# Reshaping a minibinder against a pyrimidine deaminase

The target was a pyrimidine deaminase from Bacteroidota, possibly a single domain of it: MGILKAQVAISLDGFIARKDGEIDWITKEVKESISKVYSSAETLISGTNTYNFIFERWGGWPYKSKKTFVAANTPINTIQEEYLSFITDNPFDVIQGLKKEMESDLVVIGGGKLITSLINTELLDELTIYTIPIMLGEGIPFIGRTIGSEWKILGNQLIGSNVMSIIYRYKEYQSN

The starting design was a helical minibinder of 67 residues: GEEEEEEAIAEVDELKNKLATAEREGADPEYIRELENELDYLVAFYFFEFDSDEDFRKKIFAILDRR

Computed backbone of the complex, before any changes:
Amino acid sequence: MGILKAQVAISLDGFIARKDGEIDWITKEVKESISKVYSSAETLISGTNTYNFIFERWGGWPYKSKKTFVAANTPINTIQEEYLSFITDNPFDVIQGLKKEMESDLVVIGGGKLITSLINTELLDELTIYTIPIMLGEGIPFIGRTIGSEWKILGNQLIGSNVMSIIYRYKEYQSN
Amino acid sequence: GEEEEEEAIAEVDELKNKLATAEREGADPEYIRELENELDYLVAFYFFEFDSDEDFRKKIFAILDRR
């Protein structure tokens, strides 16, 4: 059974991007750390918004060596590729089934809306937060409304000289 | 800058060629997987670093689409 993992870089005041979506404030070391997790993953989970954003900006999907499942609640422009599967019906039930099927961990590639939904459906097992010590003052917030839940710290690391990384595990996970 | 982007393009190009050679020659599957993972790392990192540069994005994607 695979662990469903997400990563997010946040400002000290809780934003994941500037209002226009810019991430210029995220340090090189954090980008390196996130990229290593993506590169070591066998399976990616994406939301519709992230898929459309990447496809539009790059002209296609770049992670061709990985199995990517796109959680899409409505029909979207799809392409037929072995590395892409589009889940248009009951996406969170399908994601739950993937966790049971997969031997390797599943990595979320996507923003706050998908992460919020995965928390609210109790599917997200692990959340790594990189706190960059900057106040952005405004921006795109990390998370929307969630159900209440408890998490435990699995580990922490100082990235570079100035960014704290904390790995949180969902507490209900260990009740198996 | 432009010099850093040109170096990144060259790095991705070299790795893509190395992967293509390894696949064509039937190299060890684990070695091929290591090359694939390294390529994915570079692509993910450079998407973060140079996402705002449309010309860079087009050049990288053209390399990735090669057979």
């Amino acid at each position: 059974m695979g662990i469903l993992k997400a990563q997010v870089a946040i400002s000290l005041d809780g934003f994941i991007a500037r209002k226009d979506g810019e991430i210029d404030w995220i340090t090189k070391e954090v980008k390196e750390s996130i990229s290593k997790v993506y590169s070591s993953a066998e399976t990616l989970i994406s939301g519709t918004n992230t898929y459309n954003f990447i496809f539009e900006r790059w002209g296609g999907w770049p992670y061709k060596s990985k199995k990517t499942f796109v959680a899409a609640n409505t029909p979207i422009n799809t392409i037929q590729e072995e590395y892409l599967s589009f889940i248009t019906d009951n996406p969170f039930d399908v994601i739950q089934g993937l966790k049971k099927e997969m031997e390797s961990d599943l990595v979320v590639i996507g923003g706050g809306k998908l992460i919020t939904s995965l928390i609210n459906t109790e599917l997200l097992d692990e959340l790594t937060i990189y706190t960059i010590p900057i106040m952005l003052g405004e921006g795109i917030p990390f998370i929307g409304r969630t159900i209440g839940s408890e998490w435990k710290i699995l580990g922490n690391q100082l990235i570079g000289s100035n960014v704290m990384s904390i790995i949180y595990r969902y507490k209900e996970y260990q009740s198996n | 800058g432009e010099e850093e982007e040109e170096e990144a393009i060259a790095e991705v190009d070299e790795l893509k060629n190395k992967l293509a050679t390894a696949e064509r020659e039937g190299a060890d599957p684990e070695y091929i997987r290591e090359l694939e993972n390294e390529l994915d790392y570079l692509v993910a990192f450079y998407f973060f670093e140079f996402d705002s540069d449309e010309d860079f994005r087009k050049k990288i994607f053209a390399i990735l689409d090669r057979r």

Every structure and effect on binding here was computed, and none was measured.

The binder's second helix lay along the target helix bearing K31, E32, S35 and S39, with binder F48 reaching target I23, I34 and Y38. Its third helix covered the target's stretch from R57 to K64, including W58 and P62. Binder D40, E49, D51 and D65 formed salt bridges with target K66, K31, R57 and K64, respectively. This was the first working design, the best so far against which each variant was compared. All substitutions were in the binder.

## 1. Y41W and A44E

In helix 2, Y41 rested on target E32, S35 and K36, and A44 on target S35 and Y63. Together, Y41W and A44E were predicted to make binding far worse, and were dropped. No reliable pose emerged. A glutamate may have been too large and charged for the alanine's niche, though the tryptophan could also have contributed.

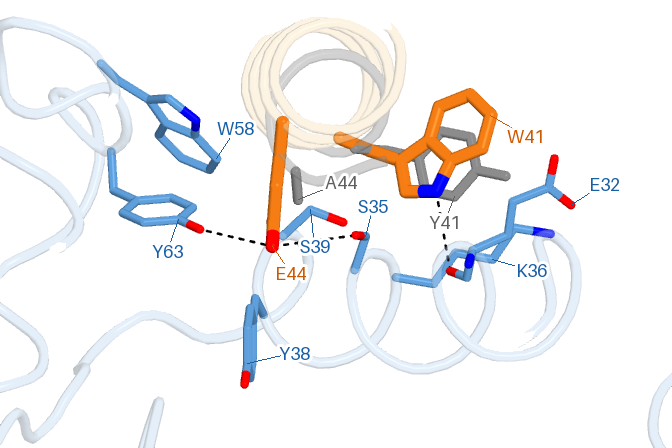
Y41W and A44E near target E32, S35, K36 and Y63, with old side chains gray, new ones orange and target residues blue. In every panel, a dashed line is a polar contact in that particular model; some don't hold up in repeat predictions, and the text doesn't count them.

## 2. A44P

A44P alone replaced the alanine lying against target S35 and Y63. The model indicated a weaker interface, so alanine stayed. The binder's placement was uncertain. Proline lacks the amide hydrogen that helices use for hydrogen bonding, and this version of helix 2 may have accommodated it poorly.

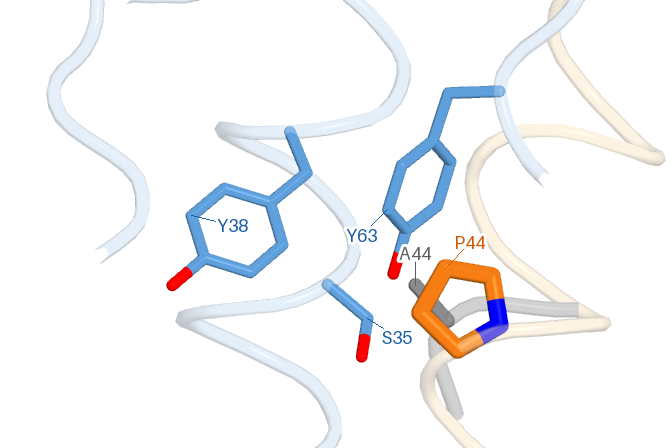
A44P laid onto the working design's pose, beside target S35, Y38 and Y63.

## 3. D40E

D40E lengthened a helix 2 side chain that touched target S39, hydrogen-bonded to S65 and paired with K66. Predicted affinity came out lower, and the substitution was discarded. With no dependable pose the cause was unclear, but conserving the charge was evidently insufficient.

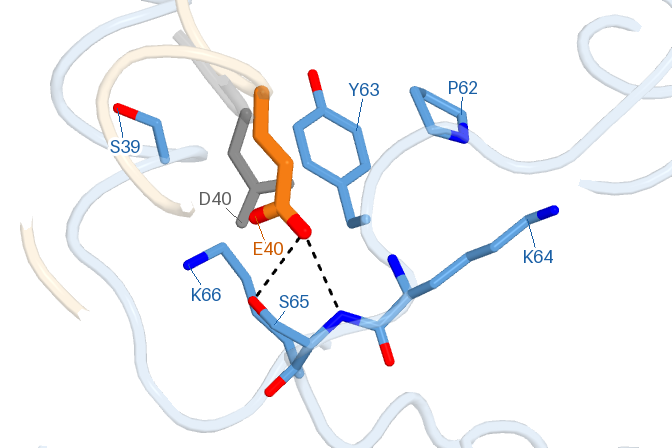
D40E beside target S39, S65 and K66.

## 4. D40A and F45L

D40A removed that same carboxylate, while F45L trimmed a helix 2 residue lying on target K28, K31 and E32. The pair was predicted to bind better and became the working design.

A40 kept only the contact with target S39. L45 still met target K31 and E32 and retained the backbone hydrogen bond to S35. The salt bridge at position 40 was therefore dispensable here. Both new residues favor helices, which may have helped, but their contributions could not be separated.

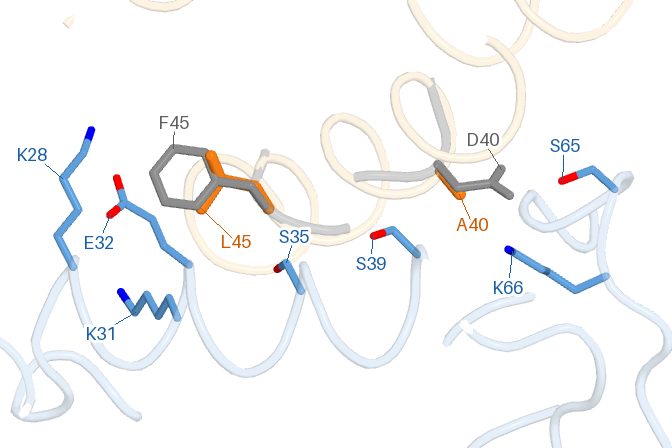
D40A and F45L with target K28, K31, E32, S35, S39 and K66.

## 5. F61W

F61W enlarged the helix 3 ring that lay over target G59, G60 and K64. The modelled interface weakened, and the working design stood.

The tryptophan added a hydrogen bond to the backbone of target W58 and a contact with the target's own W61. Elsewhere, binder V43 lost target Y63 and binder L64 lost target P62, so the local gain may have cost neighboring packing.

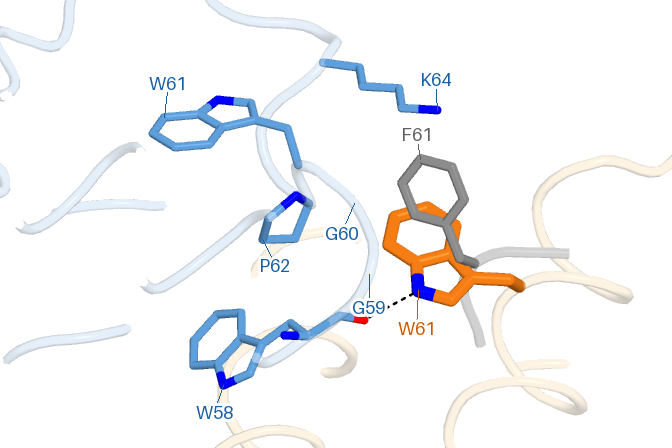
F61W against target W58, G59, G60, W61, P62 and K64.

## 6. E3Q, E6R and F61W

The same change over the target's glycines, F61W, now came with E3Q and E6R, at helix 1 positions lacking any steady target contact. This combination was expected to bind better, and all three were carried forward.

Binder W61 lay against target W58, G59, G60, W61 and K64, while Q3 and R6 stayed out of the interface. Since F61W alone had fared worse, the helix 1 changes apparently mattered. The contacts did not show how, though reducing the binder's negative charge was one possibility.

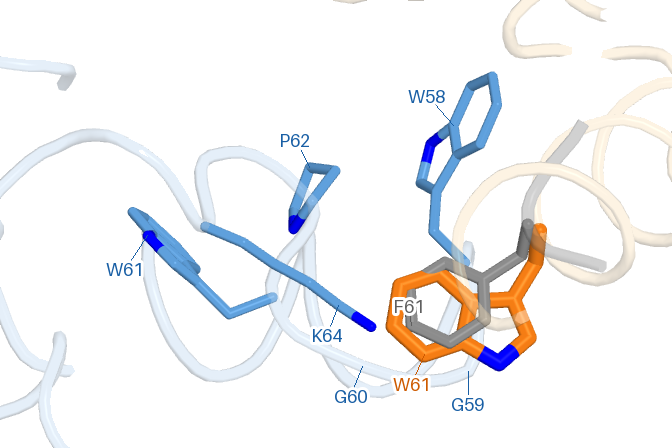
F61W beside the target segment from W58 to P62, and K64.

## 7. F48I and R57K

F48, in helix 2, touched target I23, K31 and I34. Binder R57, in helix 3, leaned on target R57 and W58 and hydrogen-bonded to the former's backbone, despite their like charges. F48I with R57K left predicted affinity lower, and neither was kept.

K57 preserved the hydrogen bond, but I48 met only target K31 and W58, and binder A40, V43 and A44 each lost a contact. The shorter, branched isoleucine may have seated helix 2 less well, although the lysine could have shared the blame.

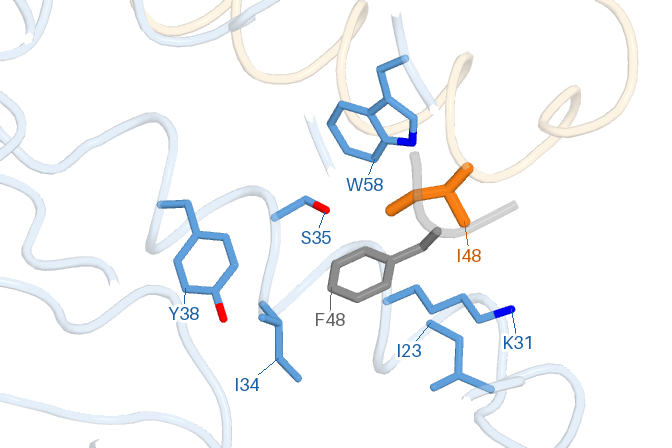
F48I among target I23, K31, I34 and W58.

## 8. E36D, F47L and E49D

E36D, F47L and E49D shortened three helix 2 side chains. E36 had touched target S65, F47 had lain on target I54 and W58, and E49 had only grazed target K28 and K31. Binding was predicted to worsen, so the variant was set aside.

D36 gained a hydrogen bond to target S65, D49 formed a salt bridge with target K31, and L47 kept the same partners. However, binder N37 lost its hydrogen bond to target K66, and binder R57 came off target W58. Those losses may have outweighed the new polar contacts.

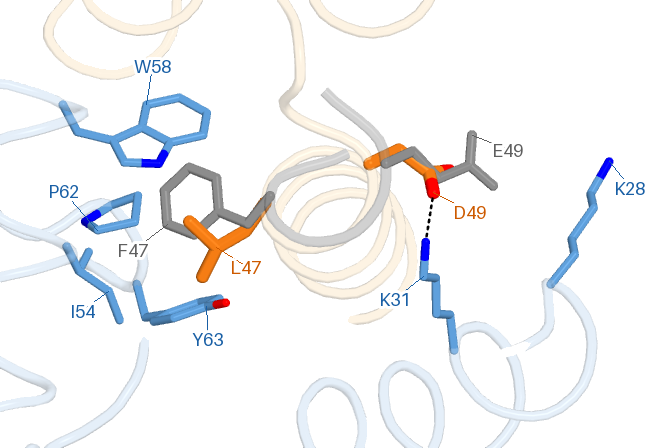
F47L and E49D with target K28, K31, I54 and W58.

## 9. F48I and D65A

F48I removed the ring next to target I23, K31 and I34, while D65A removed the helix 3 salt bridge to target K64. The model gave a much weaker interface, and both were rejected. It found no convincing pose, perhaps because both contacting helices had lost a hold at once.

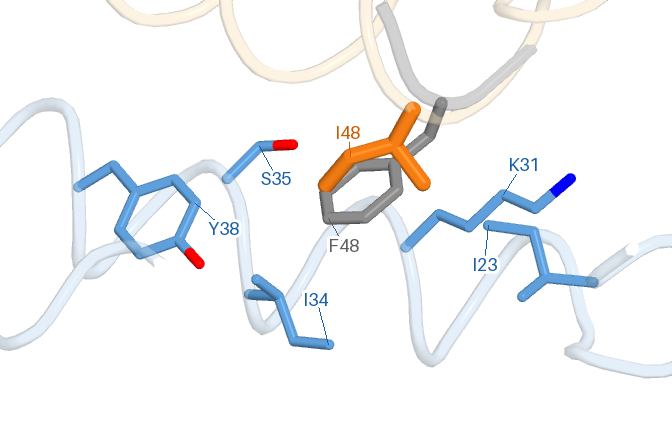
F48I near target I23, K31, I34 and Y38.

## 10. A44P

A44P was tried on the current working design, where the alanine touched target S35, Y38 and Y63. This time predicted affinity was higher, and the proline was retained.

P44 nestled against target W58, P62 and Y63. The backbone hydrogen bond to target S35 passed from binder L45 to Y41, L45 settled against that serine, and binder F48 reached target W58, while binder V43 lost its contacts with target P62 and Y63. Proline rings pack well against aromatics. Given the opposite result in variant 2, the intervening substitutions probably allowed this reseating.

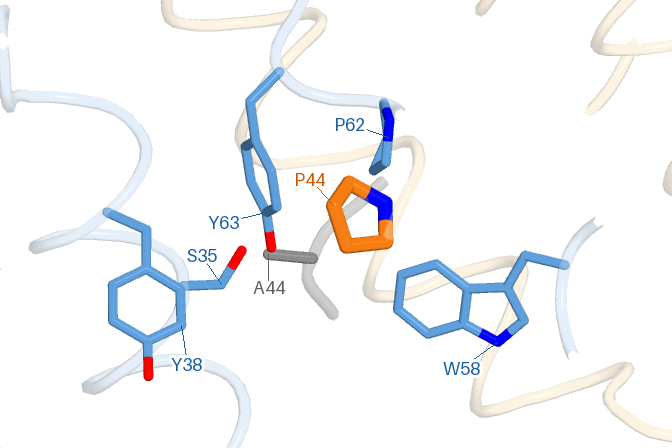
A44P among target S35, Y38, W58, P62 and Y63.

## 11. A40Q and F47Y

A40Q and F47Y added size and polarity where A40 touched target S39 and F47 touched target W58. The variant was predicted to bind far worse and was abandoned. It could not be placed with confidence, so crowding at either site remained only a guess.

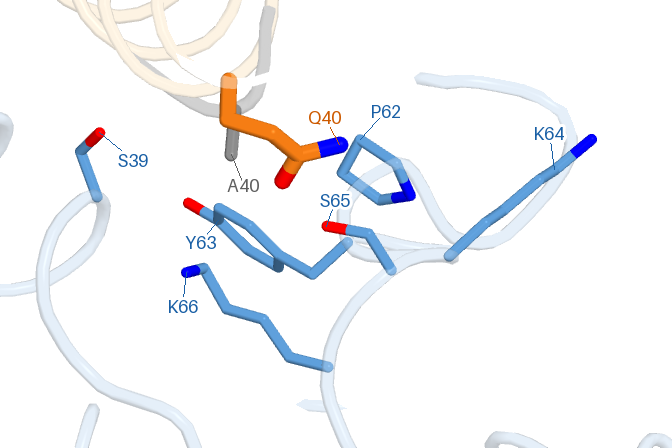
A40Q near target S39, S65 and K66.

## 12. F48I

F48I was now made alone, with the phenylalanine resting on target I23 and W58. The computed interface weakened greatly, and F48 stayed. There was no trustworthy pose, but every variant containing I48 had lost ground, suggesting that the site needed the ring's reach and flat face as well as its hydrophobicity.

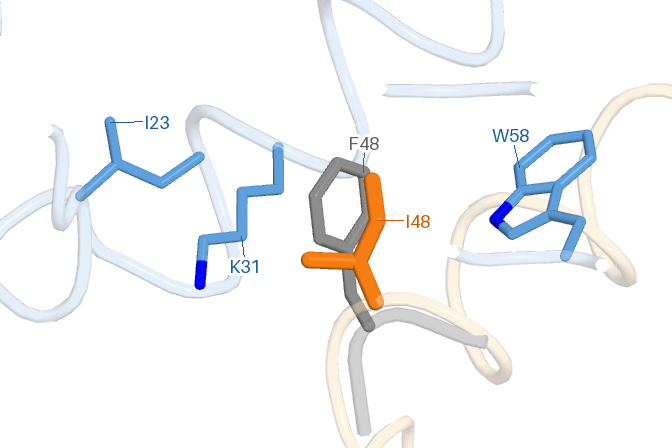
F48I with target I23, K31 and W58.

## 13. F47W and R57V

F47W and R57V changed two binder residues that touched target W58, the arginine also bonding to the backbone of target R57. Expected affinity fell steeply, and neither was adopted. The pose was unresolved. Valine's side chain cannot donate a hydrogen bond, and tryptophan may have crowded the site, so either could have been responsible.

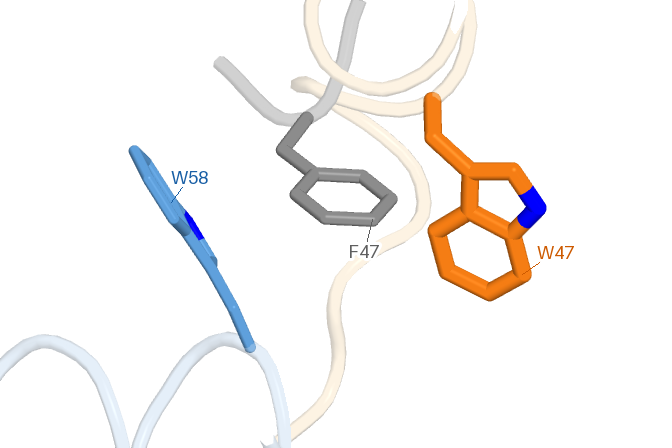
F47W laid onto the working design's pose, next to target W58.

## 14. N37Q and R57L

N37Q lengthened a helix 2 residue that touched target S39 and hydrogen-bonded to K66. R57L replaced the arginine that held target W58 and the adjoining backbone. Predicted binding was much poorer, and the working design was unchanged. No clear pose formed, possibly because polar contacts on both helices were disturbed.

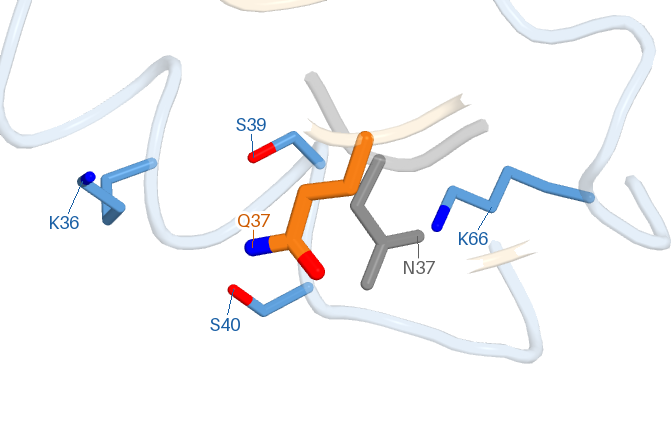
N37Q laid onto the working design's pose, near target K36, S39, S40 and K66.

## 15. R57K

R57K alone kept the positive charge of the residue bonded to the backbone of target R57 and lying on W58. The model reported a far weaker interface, so arginine remained.

Lysine kept the hydrogen bond but lost target W58, although binder D51 gained packing with target R57 and binder W61 with target W58. Arginine's flat guanidinium probably suited the indole better. Lysine had touched that ring in variant 7, which also fared worse, though less sharply.

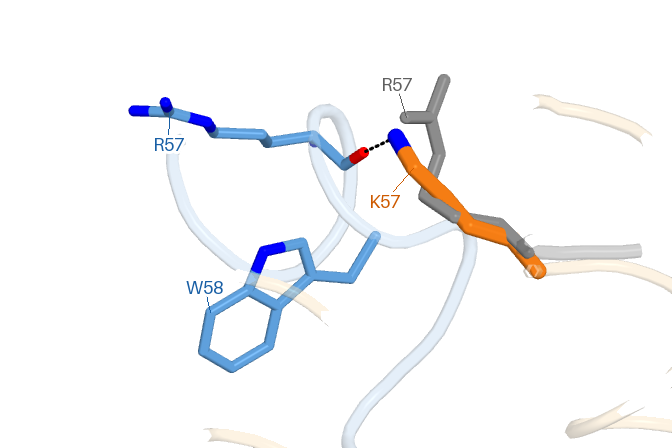
Binder R57K beside target R57 and W58.

## 16. A20V and D51P

A20V altered a helix 1 position with no lasting target contact. D51P replaced a loop aspartate that paired with target R57 but also sat near the like-charged target E22. Predicted affinity rose, and both were kept.

V20 remained outside the interface, P51 only brushed target R57, and binder F48 regained target K31. Proline may have stiffened the loop and relieved repulsion, but a contribution from valine could not be excluded.

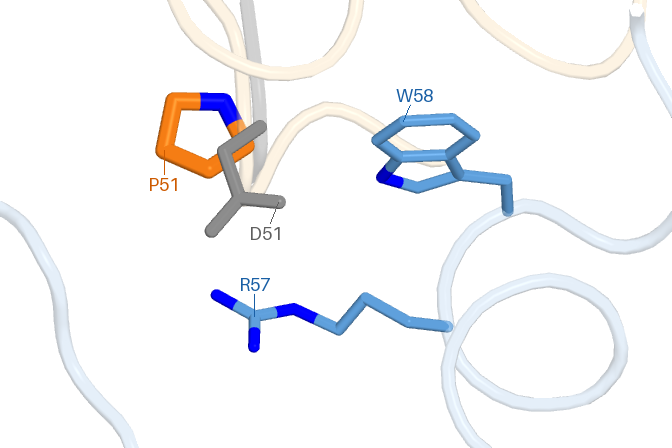
D51P beside target R57 and W58.

## The final design and what the target wants

Variant 16 was the best overall, carrying E3Q, E6R, A20V, D40A, A44P, F45L, D51P and F61W. Its interface was confidently modelled, and it was predicted to bind far better than the start.

Final sequence: GEQEEREAIAEVDELKNKLVTAEREGADPEYIRELENELAYLVPLYFFEFPSDEDFRKKIWAILDRR

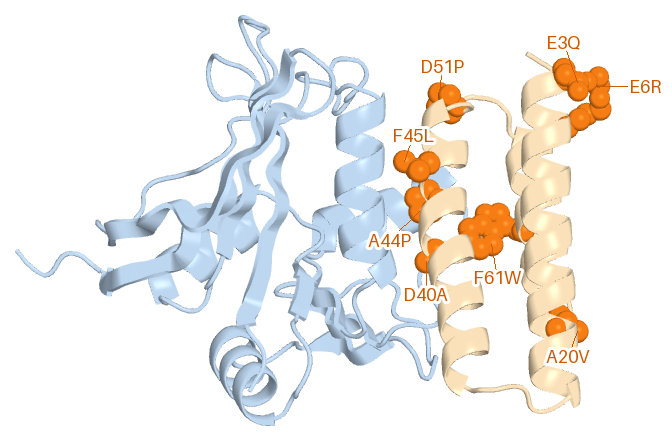
The final complex, with the target pale blue, the binder pale orange and side chains that differ from the start as orange spheres.

The predictions favored a binder that surrounded target W58 with P44, F47, F48 and R57. The clearest preferences were for phenylalanine at 48, reaching target I23, and arginine at 57, combining packing with a hydrogen bond to the target's backbone. Along the target helix, the favored set was a small A40, an aromatic Y41 and an aliphatic L45. Binder W61 covered the target's glycine pair, while binder N37 and D65 supplied polar partners for target K66 and K64.

The predictions disfavored isoleucine at 48, glutamate at 40 and even the conservative lysine at 57. Replacements at 47 also lost ground, though they were tested only alongside other changes. Salt bridges at 40 and 51 proved expendable. Proline at 44 and tryptophan at 61 were favored only with other substitutions present, so neither should be assumed to help in a different design.